Learning what a RelE-type toxin asks of a nanobody, one step at a time

The target is the mRNA-degrading endonuclease RelE from Cohnella, the toxin half of the RelBE toxin-antitoxin system. The binder is a nanobody of 116 residues. Everything said here about structure and binding is inferred by computation; none of it has been observed in an experiment. Residues are numbered sequentially along each chain, not by an antibody scheme.

Target sequence: MYSVRFSSKRVEKEVKCLEKKDRVIAEAVFEELMKEPRPAKYQYEQLLCNSVVKKLKAGRVRIFYMINENLKEIVVGRVCYRTSNTYQCEPSSWFRGVVA

Starting binder sequence: QVQLQESGGGLVQAGGSLRLSCVASGRPIFFFANVWFRQAPGKERKFVAAIENEDIKYAESVKGRFTISRDNAKNTVHLQMNSLKPEDTAVYYCHSEGIFTGVEYWGKGTQVTVSS

In the starting model, the nanobody's three loops lie across target helices and a neighboring strand. In CDR1, R27 forms salt bridges with target E27 and E31, P28 and F31 rest against the helix around E31, and F30 reaches V4, R5, F6 and M34. In CDR2, E52 pairs with target K16 but sits near E12, a like charge; N53 hydrogen-bonds to E12, and D55 pairs with K9. In CDR3, I99 touches E12, while F100 nestles among F6, E12, V15, K16, R23 and E27, its backbone hydrogen-bonding to R23. Each step below is compared with the running best, which at first is this design.

Q: I was wondering whether you might tell me if the T to S mutation at position 101 makes this binder a weaker binder of the target.

A: Yes, a weaker binder, by prediction. T101, in CDR3, only grazes target E27, and the model finds no reliable placement for S101. Serine keeps the hydroxyl but loses a methyl group, a small change, and the contacts don't explain the cost. The running best stays as it was.

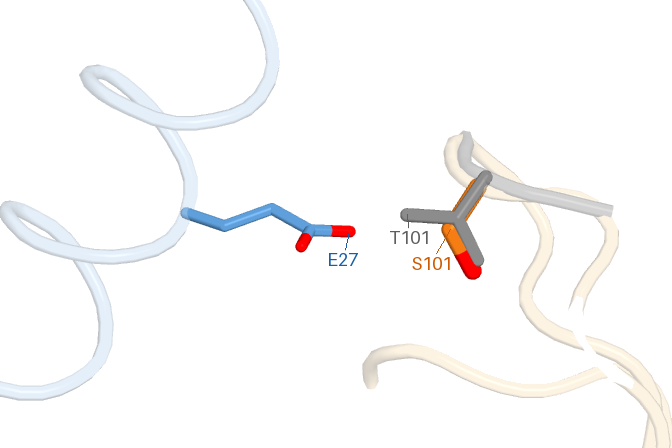
T to S at position 101, near target E27, with the old side chain in gray, the new one in orange and the target's residues in blue. These views use one predicted model apiece and draw its polar contacts as dashes; some don't hold up in repeat predictions, and the text doesn't count them.

Q: True or false: relative to the running best, R to H at position 27 together with P to A at position 28 would favor binding to the target.

A: False; the pair is predicted to disfavor binding. In CDR1, R27 holds salt bridges with target E27 and E31, and P28 lies against E31 and M34. Neither replacement settles into a trustworthy position. Histidine is a less dependable positive charge than arginine, which may matter beside two acids, but the two mutations aren't separated here. Neither is kept.

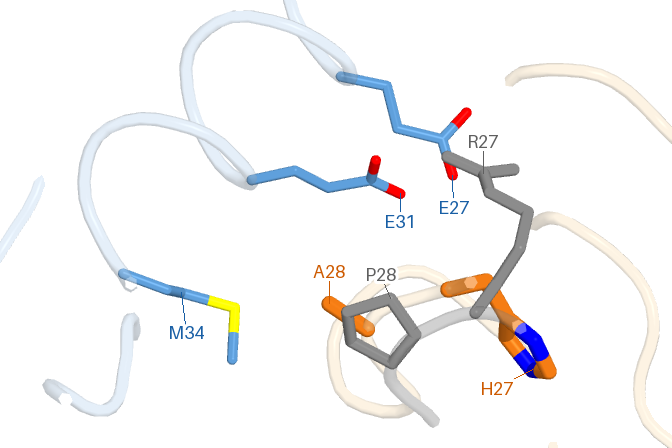
R to H at position 27 and P to A at position 28, with target E27, E31 and M34.

Q: Is F to Y at position 30, combined with D to N at position 55, a gain-of-affinity substitution?

A: No, the pair is expected to reduce affinity. F30 (CDR1) sits against target V4, R5, F6 and M34, while D55 (CDR2) forms a salt bridge with K9. The mutant's contacts can't be read with confidence. Asparagine has no charge to offer K9, and that may be part of the loss, though the step can't say which mutation matters more. The running best is unchanged.

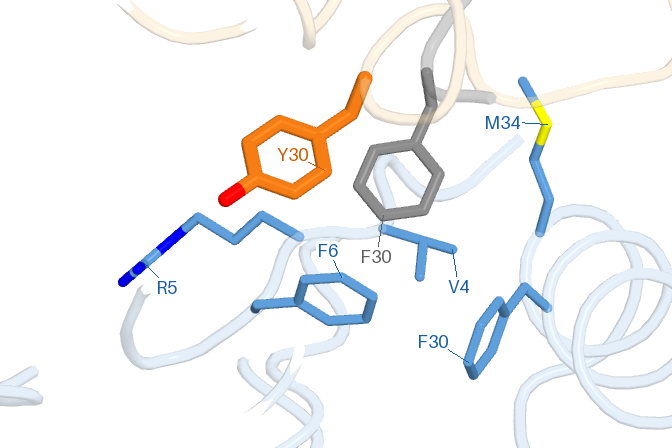
F to Y at position 30, with target V4, R5, F6, F30 and M34.

Q: How is the thermodynamic favourability of binding affected by F to I at position 31 and I to L at position 99?

A: It goes down, according to the model. F31 (CDR1) covers target E27, F30 and E31, and I99 (CDR3) touches E12. All the side chains involved are greasy, so polarity isn't the issue; the lost aromatic ring at 31 could be, but the mutations come together and the new placements are uncertain. Both are dropped.

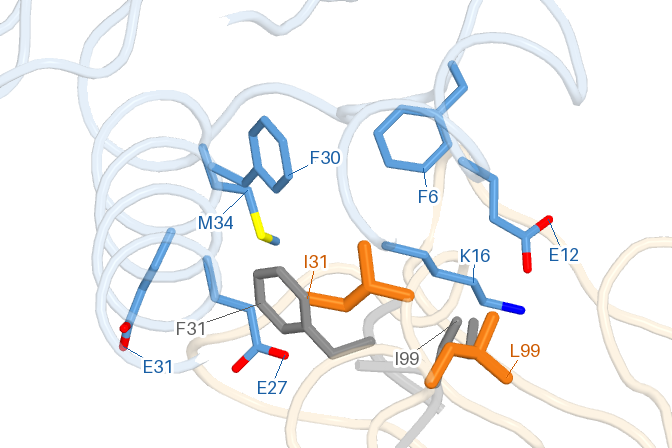
F to I at position 31 and I to L at position 99, with target F6, E12, K16, E27, F30, E31 and M34.

Q: I was wondering whether you might tell me if the E to H mutation at position 52 makes this binder a weaker binder of the target.

A: Not weaker; stronger, in fact, by prediction. In CDR2, E52 pairs with target K16 but also faces E12, another acid. H52 gives up the salt bridge and hydrogen-bonds to E12 instead. Relief from the like charge probably outweighs the lost pairing. H52 is carried forward in the new running best.

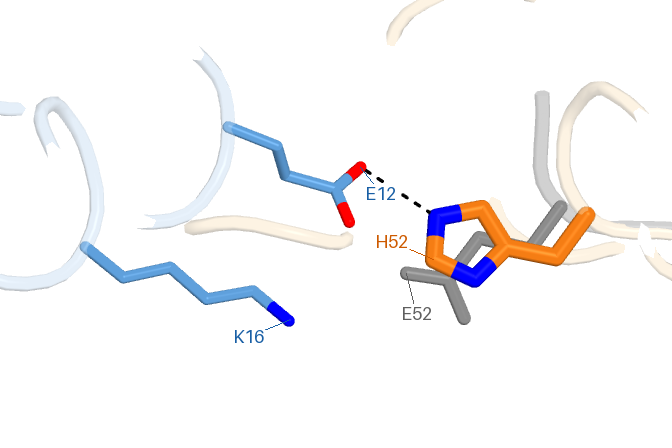
E to H at position 52, with target E12 and K16.

Q: True or false: relative to the running best, F to S at position 30 would favor binding to the target.

A: False; it is predicted to disfavor binding, and by a large margin. F30 fills space against target V4, F6 and M34. Serine is small and polar, so it likely leaves that greasy contact empty, and the model has no firm placement for it. F30 stays in the running best.

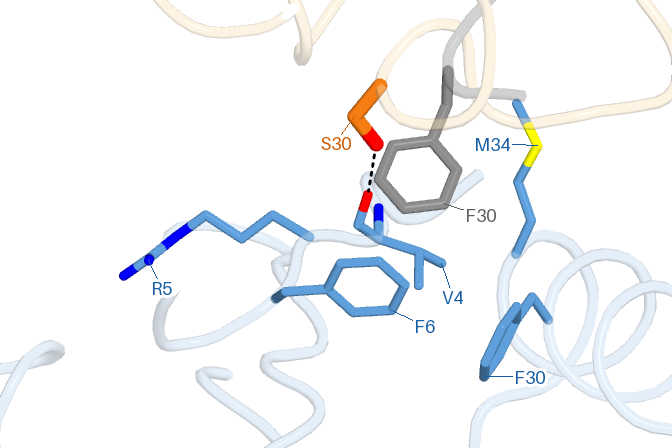
F to S at position 30, with target V4, R5, F6, F30 and M34.

Q: Is F to L at position 100 a gain-of-affinity substitution?

A: No, it sharply reduces the computed affinity. F100 is the heart of CDR3's contact, set among target F6, E12, V15, K16, R23 and E27, with its backbone hydrogen-bonded to R23. Leucine is greasy too, but it is smaller and has no aromatic ring, which probably leaves the site poorly filled. No dependable pose emerges, and F100 stays.

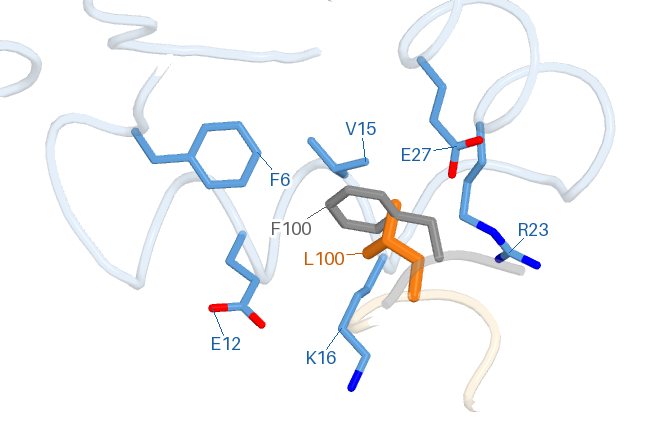
F to L at position 100, with target F6, E12, V15, K16, R23 and E27.

Q: How is the thermodynamic favourability of binding affected by F to S at position 30 together with F to L at position 31?

A: It goes up, and the predicted gain is large. The binder shifts on the target. S30 now hydrogen-bonds to the backbone of target V4, while L31 takes up greasy contacts with V4, R5, F6 and F30. It seems that L31 covers much of the surface F30 used to cover, leaving room for a small polar residue at 30. P28 also gains V4 and F30, and F32 gains E27, while I99 loses E12. Since S30 alone does badly in the earlier pose, the gain belongs to the pair; L31 alone isn't tested. Both join H52 in the running best.

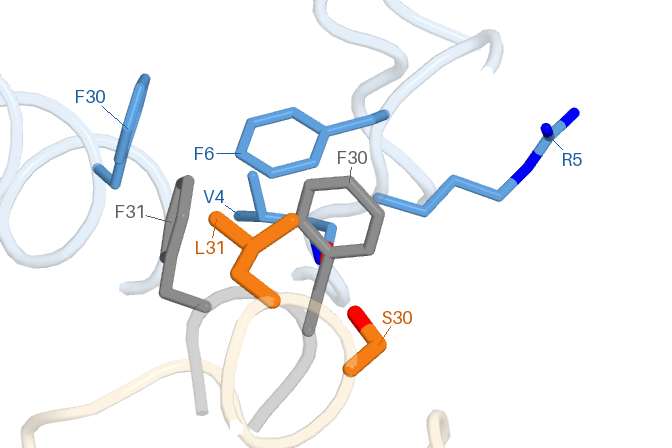
F to S at position 30 and F to L at position 31, with the old binder laid onto the new pose, and target V4, R5, F6 and F30.

Q: I was wondering whether you might tell me if the G to E mutation at position 26 makes this binder a weaker binder of the target.

A: Not weaker; the model expects a stronger one. G26, at the start of CDR1, has no side chain and only skims target E31 and M34. E26 forms a salt bridge with K35, though it also sits near the like-charged E31. The new pairing presumably outweighs that repulsion. E26 is carried forward.

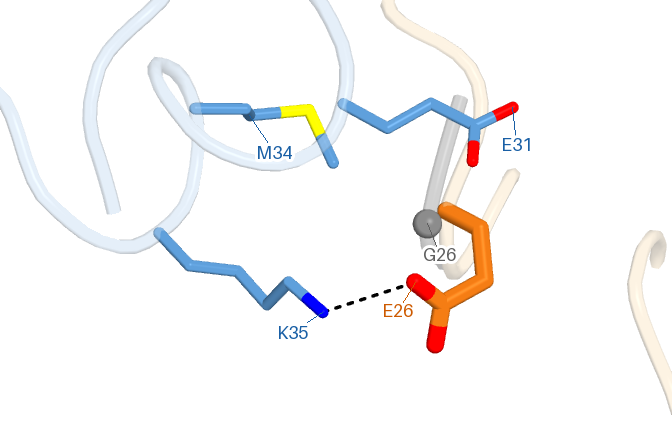
G to E at position 26, with target E31, M34 and K35.

Q: True or false: relative to the running best, F to Y at position 100 would favor binding to the target.

A: False; it is predicted to disfavor binding strongly. Tyrosine keeps the aromatic ring but adds a polar hydroxyl. In a site that F100 already fills, that extra group is probably hard to accommodate. The model can't place Y100 convincingly, so F100 remains.

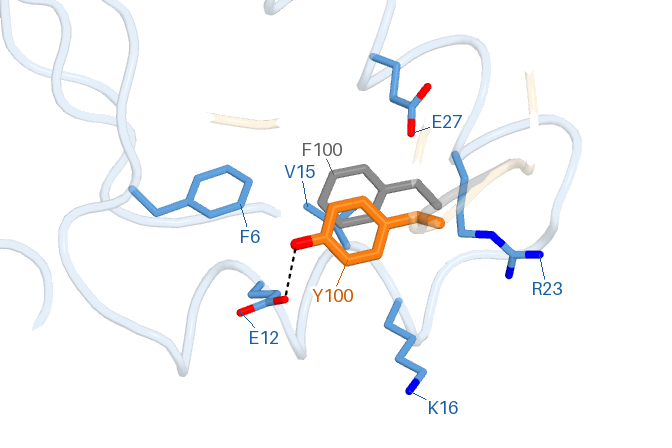
F to Y at position 100, with target F6, E12, V15, K16, R23 and E27.

Q: Is N to D at position 53, combined with F to L at position 100, a gain-of-affinity substitution?

A: No, the pair is predicted to reduce affinity greatly. N53 (CDR2) makes only slight contact with target K9 and E12, while F100 holds its broad CDR3 contact. L100 alone is already very costly in an earlier background, so it may well account for the loss here; what D53 contributes is unknown. No clear pose results, and neither mutation is kept.

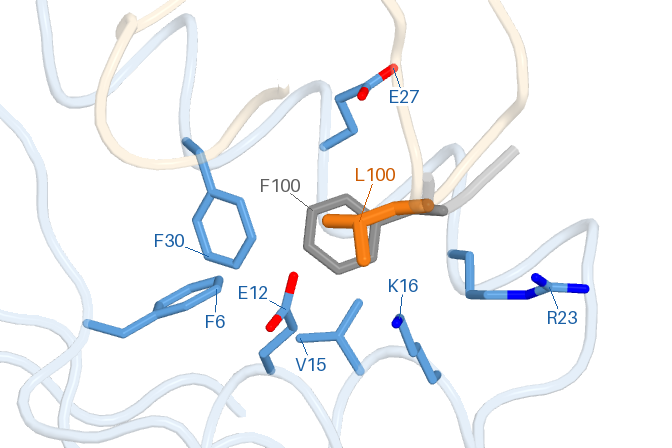
F to L at position 100, from the step that also changes position 53, with target F6, E12, V15, K16, R23, E27 and F30.

Q: How is the thermodynamic favourability of binding affected by S to D at position 30?

A: It goes down, by a wide predicted margin. S30 is small and neutral and hydrogen-bonds to the backbone of target V4. Aspartate is larger and carries a full negative charge, which is probably costly to bury there. The model offers no secure placement for it, and S30 stays.

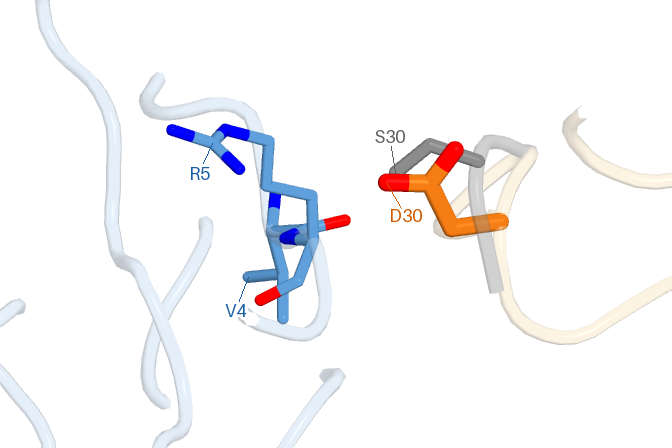
S to D at position 30, with target V4 and R5.

Q: I was wondering whether you might tell me if the R to A mutation at position 27 makes this binder a weaker binder of the target.

A: Yes, a much weaker binder, by prediction. R27 forms a salt bridge with target E27; A27 merely rests against E31. L31 also loses V4 and R5. N53 and I99 both gain contact with E12, but this doesn't compensate. The missing positive charge beside the acids is the likeliest reason. R27 is retained.

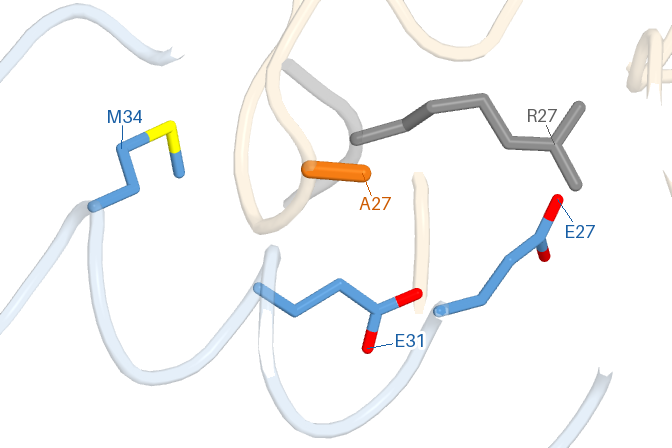
R to A at position 27, with target E27, E31 and M34.

Q: True or false: relative to the running best, T to H at position 101 would favor binding to the target.

A: False; binding is predicted to be strongly disfavored. In the running best, T101 touches target R23, V24 and E27 and hydrogen-bonds to E27. H101 holds no lasting contact, and neighboring F100 loses F6 and E12. Histidine is probably too bulky for this spot. New contacts from R27 to E31 and from N53 to E12 don't rescue the design, so T101 stays.

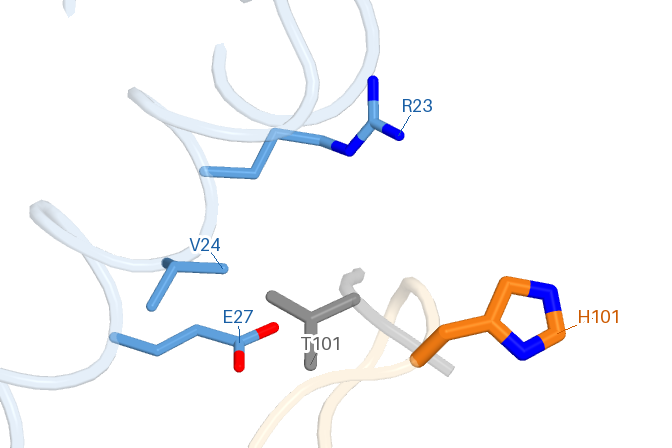
T to H at position 101, with target R23, V24 and E27.

Q: Is E to D at position 26, combined with F to Y at position 32, a gain-of-affinity substitution?

A: No, affinity is predicted to be about unchanged. D26 keeps the salt bridge with target K35 and moves out of range of E31. Y32 keeps F32's contact with E27 and adds a hydrogen bond to it, and I99 gains K16. These look like improvements, yet the prediction shows no net benefit, and the contacts don't say why. The running best keeps E26 and F32.

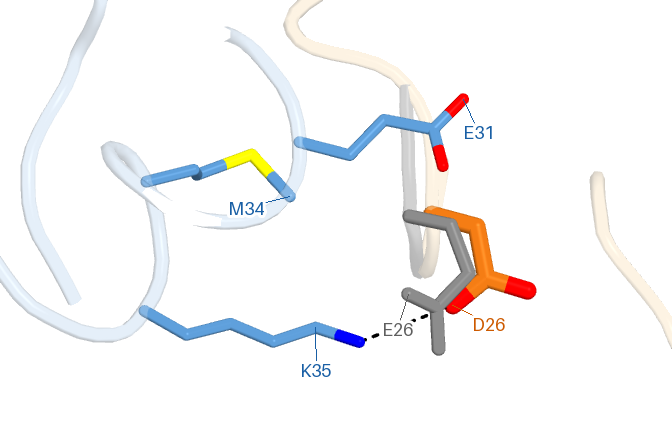
E to D at position 26, with target E31, M34 and K35.

Q: How is the thermodynamic favourability of binding affected by N to S at position 53 and E to D at position 54?

A: It goes down, and the predicted drop is large. Both CDR2 residues have only marginal contact to begin with: N53 with target K9 and E12, E54 with K9. S53 stays near K9 alone, and D54 loses touch with the target. Such small changes don't account for so big a loss, and the two mutations aren't separated. N53 and E54 stay.

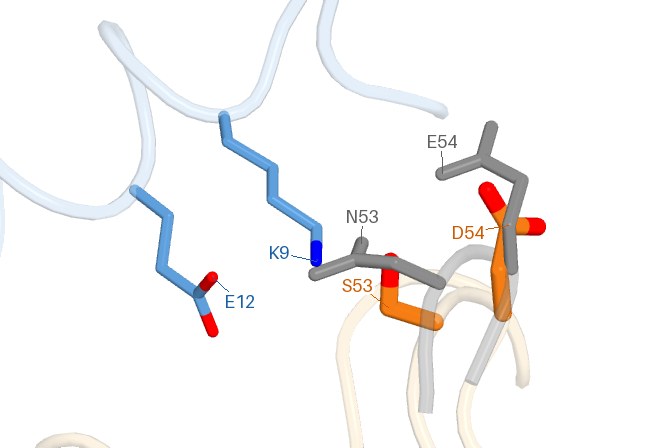
N to S at position 53 and E to D at position 54, with target K9 and E12.

The overall best is therefore the running best that carries E26, S30, L31 and H52, predicted to be far better than the starting design.

Final binder sequence: QVQLQESGGGLVQAGGSLRLSCVASERPISLFANVWFRQAPGKERKFVAAIHNEDIKYAESVKGRFTISRDNAKNTVHLQMNSLKPEDTAVYYCHSEGIFTGVEYWGKGTQVTVSS

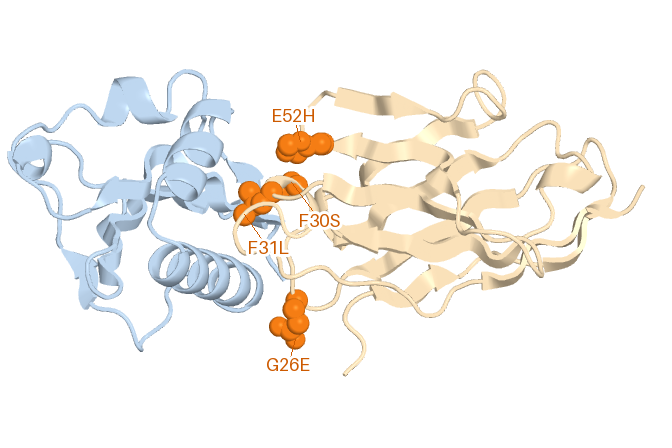
The whole final complex, with the target in pale blue, the binder in pale orange, and the side chains that differ from the start as orange spheres.

What does this target want from a binder? The predictions favor an unmodified phenylalanine at 100, set among F6, E12, V15, K16, R23 and E27: both leucine and tyrosine cost heavily. Next to it, they favor threonine at 101, since serine and histidine both lose.

In CDR1, they favor a full positive charge at 27, facing the target's acidic E27, and an acid at 26 to pair with K35. Positions 30 and 31 are best chosen together: small, neutral serine beside greasy leucine does well, whereas serine beside phenylalanine does poorly, and aspartate at 30 is costly even with leucine in place.

In CDR2, histidine at 52 suits E12 better than glutamate does. D55 pairs with K9 in the final model and seems worth keeping, though its only test is tied to a change at 30. Positions 53 and 54 deserve caution, because changing both is costly for reasons the contacts don't reveal.

Above all, the predictions advise against placing acids close to E12 without good compensation, trimming or decorating the ring at 100, and removing the charge at 27.